# Substitutions in a minibinder against a Phytophthora RxLR effector

The target is an RxLR effector protein from Phytophthora, or possibly one domain of it. Its site is a mostly helical surface that mixes hydrophobic side chains with polar and charged ones.

Target sequence: MHGSFDLYAVELETFLRRVNVWSGIEDPIGARSSTSDTQFAMMDNIARGAILHGVPTADAELIGHEMNAHEMWTRFGNMQTKREYANYIFARQQLYANKYTHERNMNDWLREM

Starting minibinder, 83 residues: SAVLLALLAIVFFLFLGSGGSLEDALDEYENIIDNSESNSEAVERAEEKIENYSPEKYPEAYEALEQAKKYVAEEEAAEAAAN

A model of the two together, with the target as the first chain:
Amino acid sequence: MHGSFDLYAVELETFLRRVNVWSGIEDPIGARSSTSDTQFAMMDNIARGAILHGVPTADAELIGHEMNAHEMWTRFGNMQTKREYANYIFARQQLYANKYTHERNMNDWLREM
Amino acid sequence: SAVLLALLAIVFFLFLGSGGSLEDALDEYENIIDNSESNSEAVERAEEKIENYSPEKYPEAYEALEQAKKYVAEEEAAEAAAN
Repeated sequence: MHGSFDLYAVELETFLRRVNVWSGIEDPIGARSSTSDTQFAMMDNIARGAILHGVPTADAELIGHEMNAHEMWTRFGNMQTKREYANYIFARQQLYANKYTHERNMNDWLREM
Repeated sequence: SAVLLALLAIVFFLFLGSGGSLEDALDEYENIIDNSESNSEAVERAEEKIENYSPEKYPEAYEALEQAKKYVAEEEAAEAAAN
């Protein structure tokens, strides 16, 4: 829930709302119905470029082939949520493993030798 | 408007393609709009800006410029027909 993704998401939405492009991400069907095909493509390209500008190159390569900016943003958000959960689980397990297991077992084992 | 969207695309791809920030692109877009008395003048200012960038490296910006010129011409033709 925390971290740089949340800040990036707020900043991206703020920027794209100021220039009336955010609707192409949030509601592509509605945006398409209120614009011409060429106008929507331009709106979508701006949104795609803004997303890709703020993400690491490896992530850009994963999401850059999605159909539209909405799908790119949805996929990136899902990736970040999974990463945050995995990082939390990993940190919790490292805390338990370091604090409880390694130092006690090593000391006990050495004492018996 | 269609012209304003195309202008945004021009500035956006020039600034982000050259390593600028989203805020810098927004500031330049707003500067062009604020200093122009018409859509035609705004497109002329954007065209002056784009001349410092190669079309081979910035194809999206040059494509957006061509669209902006097209939209301005359509507006001028519509105005002439109405008068």

All structures and outcomes here come from computation, not measurement.

At the start, binder helix 1 lays Leu5, Leu8, Ala9 and Phe12 across a patch that includes target Phe15, Val19, Met42 and Ile46. Helix 2 sets Leu22 and Leu26 against target Phe15 and pairs Glu30 with target Arg18, while helix 4 reaches target Met42. Each step modifies the reference, the best design so far, and is compared with it.

## Step 1

Leu5Glu + Leu26Asp + Tyr71Trp is predicted to render the binder far less potent at binding the target. In the reference, Leu5 rests on target Gln39 and Met42, Leu26 on target Phe15 and Arg18, and Tyr71 on target Met42. The variant has no reliable placement, plausibly because burying two carboxylates is costly.

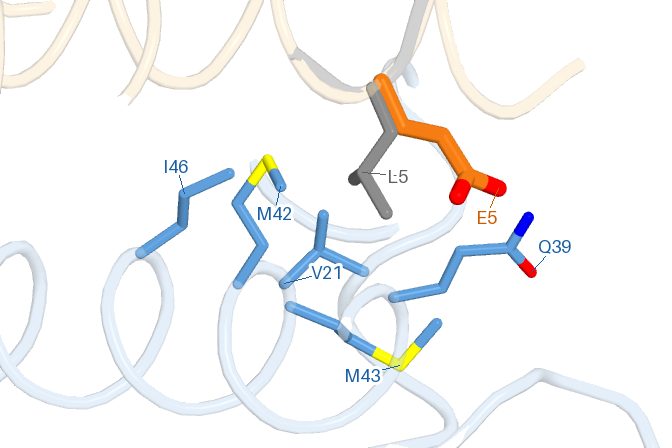
Leu5Glu, overlaid on the reference pose near target Gln39 and Met42, with the old side chain gray, the new one orange and target residues blue. Each close-up shows one of several predicted models, with close polar atoms joined by dashes; some don't hold up in repeat predictions, and the text doesn't count them.

## Step 2

Leu5Lys + Glu23Arg + Glu30Tyr is evaluated. Predicted verdict: a large loss. No convincing complex forms. Likely causes are a charge where Leu5 meets target Met42 and removal of the Glu30 salt bridge to target Arg18. Glu23 has no stable contact to lose.

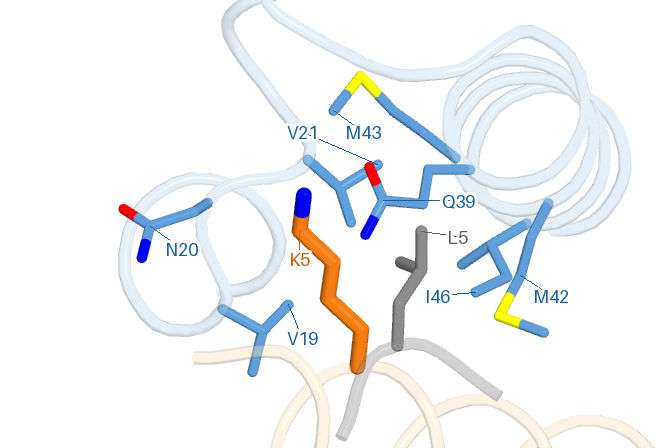
Leu5Lys beside target Gln39, Met42 and Met43.

## Step 3

The Ala9Glu + Phe12Tyr + Glu23Lys variant is modelled as a far weaker binder than the reference. Ala9 normally fits against target Met42 and Ile46, and Phe12 among target Phe15, Ile46, Gly49 and Ala50. Added bulk and polarity may suit neither spot, though the variant's pose is uncertain.

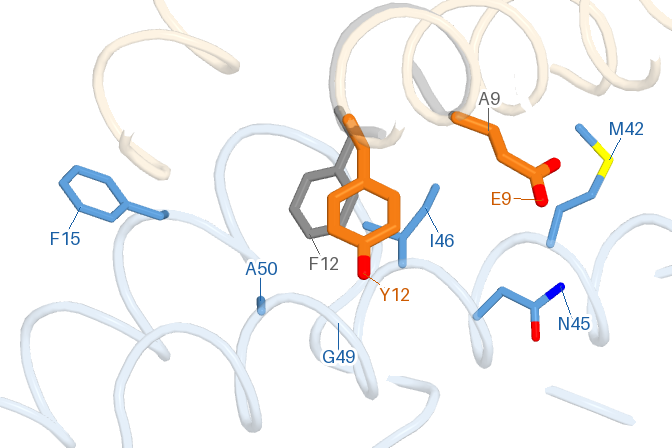
Phe12Tyr and Ala9Glu with target Phe15, Met42 and Ile46.

## Step 4

Predicted binding after Gly20Lys + Glu23Met + Glu60Gln is stronger. Met23 reaches target Glu11 and Phe15, where Glu23 holds no lasting contact, and Leu22 gains target Leu12. Lys20 keeps the backbone hydrogen bond to target His53, and position 60 stays unengaged. Replacing an acid near target Glu11 with a flexible hydrophobic chain may explain the gain, although it is not tested alone. This variant becomes the reference.

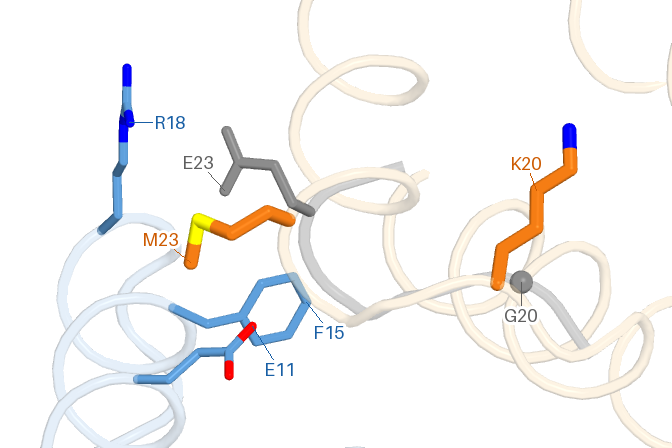
Glu23Met and Gly20Lys with target Glu11, Phe15 and Arg18.

## Step 5

Ala2Pro + Val3Ile + Ile50Val renders the binder less potent in the prediction. Pro2 touches target Gln39 as alanine does, and binder positions 3 and 50 make no steady contact. Elsewhere, Phe13 loses target Ile46, Leu22 loses target Leu12 and Met23 loses target Phe15. The substituted residues' own contacts do not explain these changes.

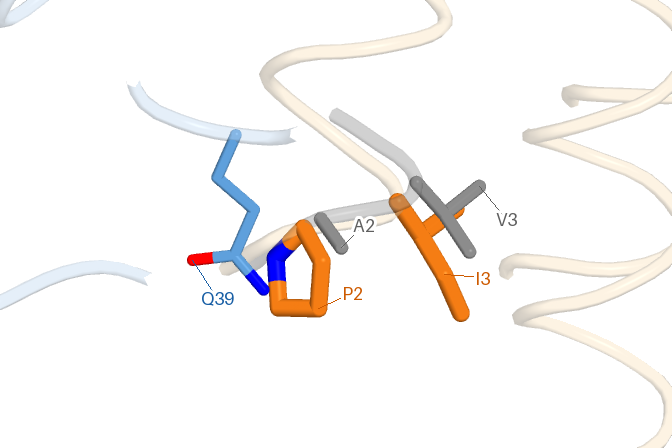
Ala2Pro and Val3Ile with target Gln39.

## Step 6

Ala2His + Glu30Gln + Tyr71Arg is evaluated. Computed verdict: a large loss. The variant cannot be placed confidently. Glutamine lacks the charge that pairs Glu30 with target Arg18, and arginine adds a charge where Tyr71 grazes target Thr38 and Met42. Either could hurt, as could histidine's bulk beside target Gln39.

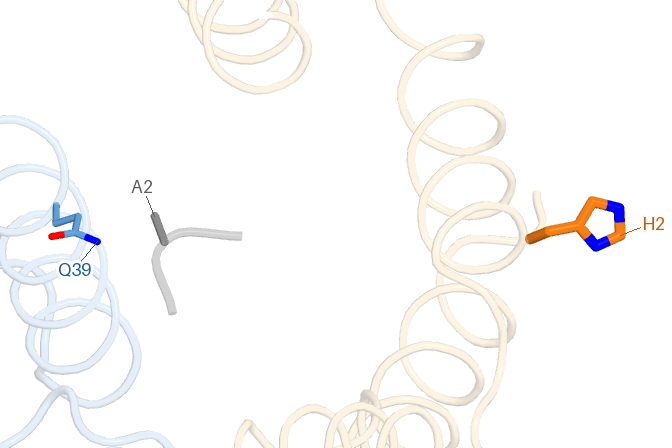
Ala2His, overlaid on the reference pose beside target Gln39.

## Step 7

The Leu8Val + Ala9Ser + Leu16His variant is expected to bind far more weakly than the reference. Leu8 ordinarily covers target Val19 and Ile46, Ala9 target Ile46, and Leu16 target His53. Shorter or more polar replacements probably erode this hydrophobic face, and no dependable pose emerges.

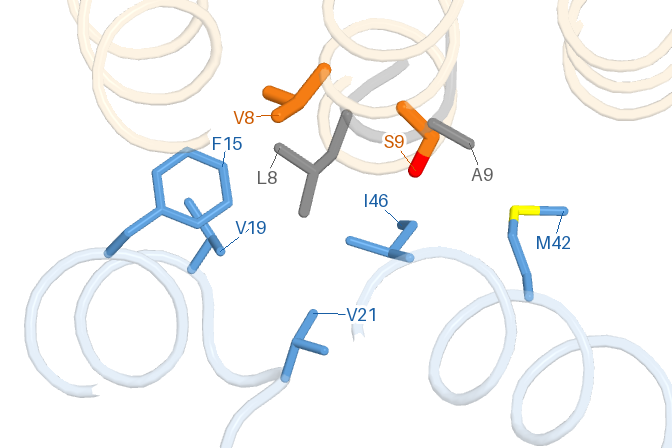
Leu8Val and Ala9Ser, overlaid on the reference pose near target Val19 and Ile46.

## Step 8

Modelled binding after Lys20Gly + Glu48Lys + Tyr71Glu is much weaker. The complex is unresolved. Gly20 supports the hydrogen bond to target His53 in the starting design, and Glu48 has no regular target partner. That tentatively points to the acid at binder position 71, near target Met42.

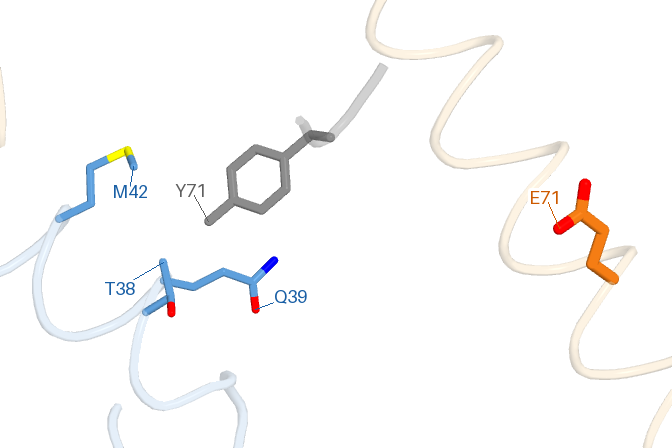
Tyr71Glu, overlaid on the reference pose near target Thr38, Gln39 and Met42.

## Step 9

Leu5Ile + Gln67Leu + Tyr71Phe is computed to render the binder less potent. Ile5 keeps target Met42 and Met43 but loses target Gln39. Leu67 adds target Thr38 to its contact with target Met42, which Phe71 only brushes. Phe13 also parts from target Ile46, and Leu22 from target His53. Greater hydrophobicity alone appears insufficient, so shape may matter too.

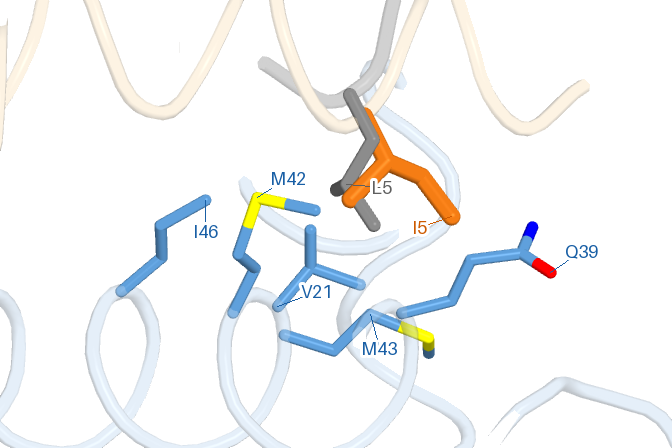
Leu5Ile among target Gln39, Met42 and Met43.

## Step 10

Ala2Pro + Ala25Ile + Arg45Lys is evaluated. Predicted verdict: a large gain. Ile25 presses against target Phe15, which alanine scarcely reaches. Pro2 retains target Gln39, and binder position 45 remains unengaged. Leu16 gains target Gly49, Gln67 gains target Thr38, and Leu22 trades target His53 for target Tyr8.

Because Ala2Pro also appears in the step 5 loss, fuller packing by Ile25 is the likelier explanation, though it is not isolated. All three substitutions enter the reference.

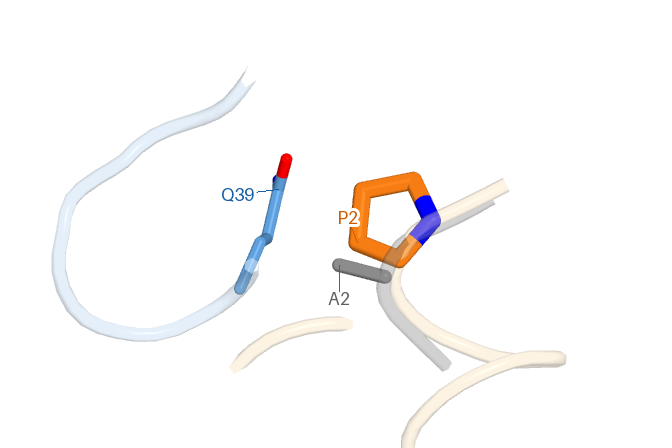
Ala2Pro beside target Gln39.

## Step 11

The Pro2Tyr + Glu30Asp + Gln60Leu variant is a weaker predicted binder than the reference. Tyr2 adds a hydrogen bond to target Gln39, Asp30 preserves the salt bridge to target Arg18, and position 60 still skims target Asn45. Tyr71 loses its packing against target Met42, but the contacts offer no clear cause.

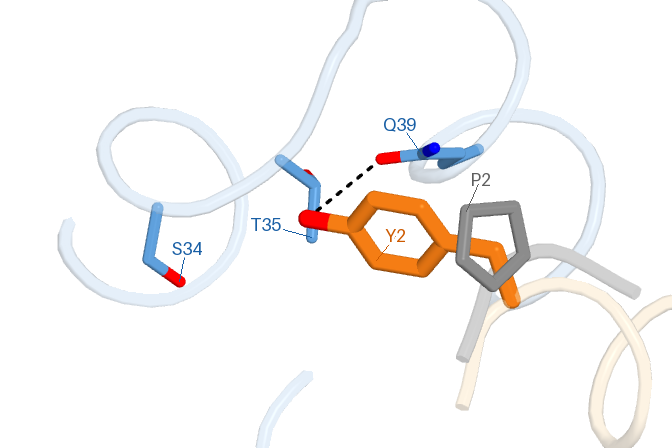
Pro2Tyr with target Ser34, Thr35 and Gln39.

## Step 12

Computed binding after Pro2Asn + Leu8Met + Leu26Glu is far weaker. Asn2 gains a hydrogen bond to target Gln39, and Glu26 a salt bridge to target Arg18. However, Met8 exchanges target Ile46 for target Phe15, and Leu22 leaves target Tyr8, Glu11 and Leu12 for target His53. The new polar bonds apparently do not compensate for the disturbed packing.

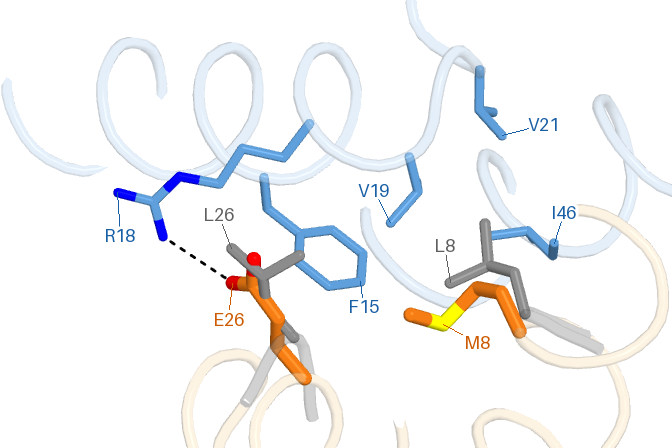
Leu8Met and Leu26Glu with target Phe15, Arg18, Val19 and Ile46.

## Step 13

Leu8Phe + Phe12Tyr + Gln60Thr renders the modelled binder far less potent. Phe8 adds target Phe15, while Tyr12 hydrogen-bonds to the backbone of target Ile46 and Ala50 but stops packing against the latter. Thr60 drops a faint contact with target Asn45. Ala9 loses target Ile46, and Leu22 swaps target Tyr8 and Glu11 for target His53. The larger side chains may push the binder out of register.

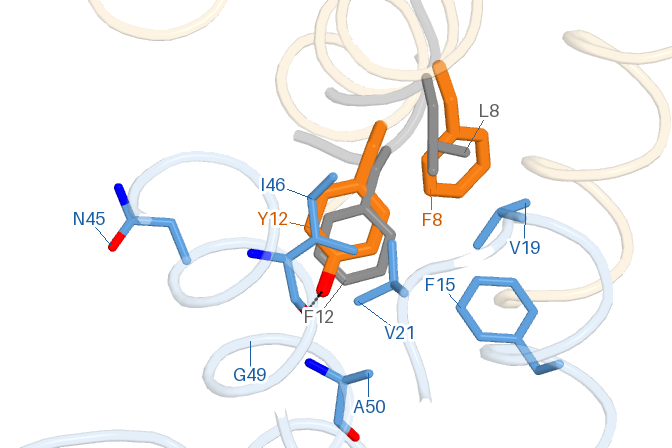
Phe12Tyr and Leu8Phe with target Phe15, Val19, Ile46 and Ala50.

## Step 14

Leu22Met + Met23Phe + Tyr71Phe is evaluated. Modelled verdict: a large loss. Met22 keeps target Leu12 and Phe15 and adds target Ala50, but gives up target Tyr8 and Glu11. Phe23 loses methionine's hold on target Glu11 and Phe15, and Phe71 merely grazes target Met42 and its neighbours. These positions seem sensitive to shape even among hydrophobic residues.

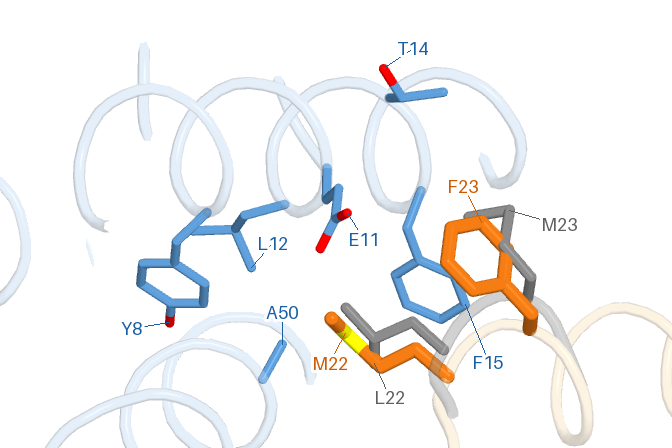
Leu22Met and Met23Phe with target Tyr8, Glu11, Leu12 and Phe15.

## Step 15

The Leu16Thr + Leu22Ala + Leu26Met variant is predicted to be a much weaker binder than the reference. Its position on the target is uncertain. Threonine shortens the side chain facing target Gly49 and His53, alanine removes most of Leu22, and methionine alters the fit at target Phe15 and Arg18. Lost packing is a reasonable inference.

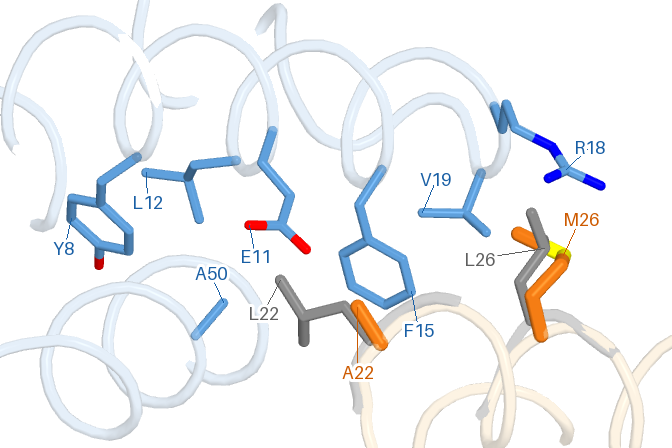
Leu22Ala and Leu26Met with target Tyr8, Leu12, Phe15 and Arg18.

## Step 16

Expected binding after Leu8Val + Phe12Tyr + Ser21Asn is far weaker. No trustworthy pose results. Ser21 only skims target Glu11, so the changes around target Ile46 are more suspect. Both Leu8Val and Phe12Tyr recur from earlier large losses, though always alongside other substitutions.

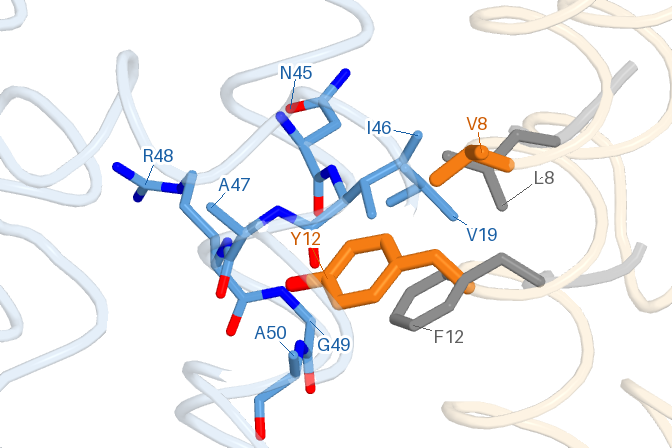
Phe12Tyr and Leu8Val, overlaid on the reference pose near target Val19, Ile46 and Ala50.

## Step 17

Ile25Ala + Glu30Lys + Tyr71Asn is predicted to render the binder far less potent. The variant settles into no clear arrangement. Alanine withdraws bulk from target Phe15, lysine puts a like charge by target Arg18, and asparagine removes the ring resting on target Met42. Each could contribute.

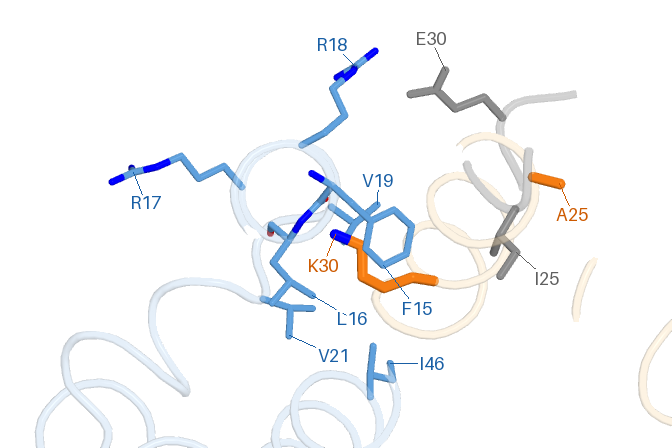
Glu30Lys and Ile25Ala, overlaid on the reference pose near target Phe15 and Arg18.

## Step 18

Phe13Lys + Met23Glu + Asn52Lys is evaluated. Computed verdict: a large loss. Where Phe13 lies against target Asn45 and Ile46, lysine only brushes the former. Glu23 loses target Glu11 and Phe15, Ile25 loses target Phe15, and Leu22 shifts from target Tyr8 and Glu11 to target His53. Binder position 52 remains unengaged. Replacing hydrophobic contacts with charges probably loosens both helices, consistent with step 4.

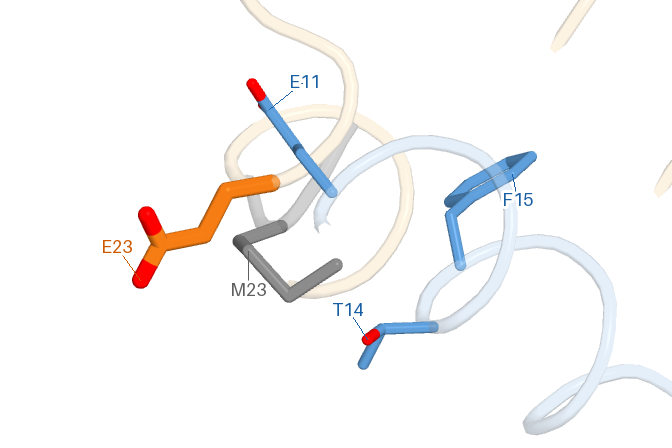
Met23Glu with target Glu11, Thr14 and Phe15.

## Step 19

The Leu5Arg + Leu22Phe + Ile25Gln variant is computed to bind far more weakly than the reference. It lacks a credible pose. Arginine brings charge toward target Met42 and Met43, phenylalanine may crowd target Leu12, and glutamine places a polar amide by target Phe15. Their effects cannot be separated.

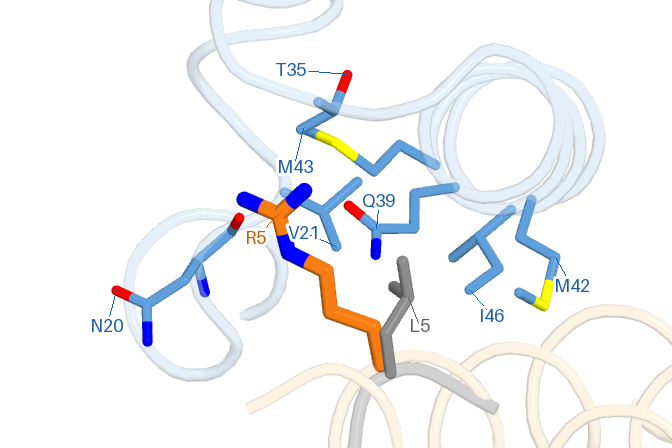
Leu5Arg, overlaid on the reference pose near target Gln39, Met42 and Met43.

## Final design

The best design is the step 10 variant, predicted to bind far better than the start. It carries Gly20Lys + Glu23Met + Glu60Gln from step 4 and Ala2Pro + Ala25Ile + Arg45Lys from step 10.

Final sequence: SPVLLALLAIVFFLFLGSGKSLMDILDEYENIIDNSESNSEAVEKAEEKIENYSPEKYPQAYEALEQAKKYVAEEEAAEAAAN

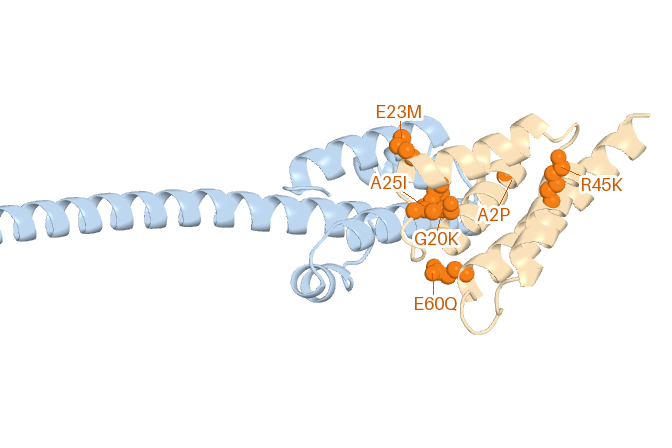
The final complex, with the target pale blue, the binder pale orange and side chains that differ from the start as orange spheres.

## What this target wants

The predictions favor a closely fitted hydrophobic face, although grouped substitutions make each positional preference an inference. On binder helix 1, they favor Leu5 against target Met42 and Met43, and Leu8, a small Ala9, Phe12 and Phe13 around target Ile46. Leu16 extends this face to target Gly49 and His53.

On helix 2, they favor surrounding target Phe15 with nonaromatic hydrophobic side chains: Leu22, Met23, Ile25 and Leu26, with Leu22 also reaching target Tyr8, Glu11 and Leu12. At the edges, the favored design keeps acidic Glu30 opposite target Arg18, Tyr29 on target Val19, and Gln67 and Tyr71 on target Met42.

Variants fare poorly in the predictions when they put charges on the hydrophobic face, shorten its leucines, add a hydroxyl to Phe12 or remove the acid at binder position 30. Even conservative hydrophobic swaps call for caution, and new hydrogen bonds or salt bridges do not appear to repay lost packing.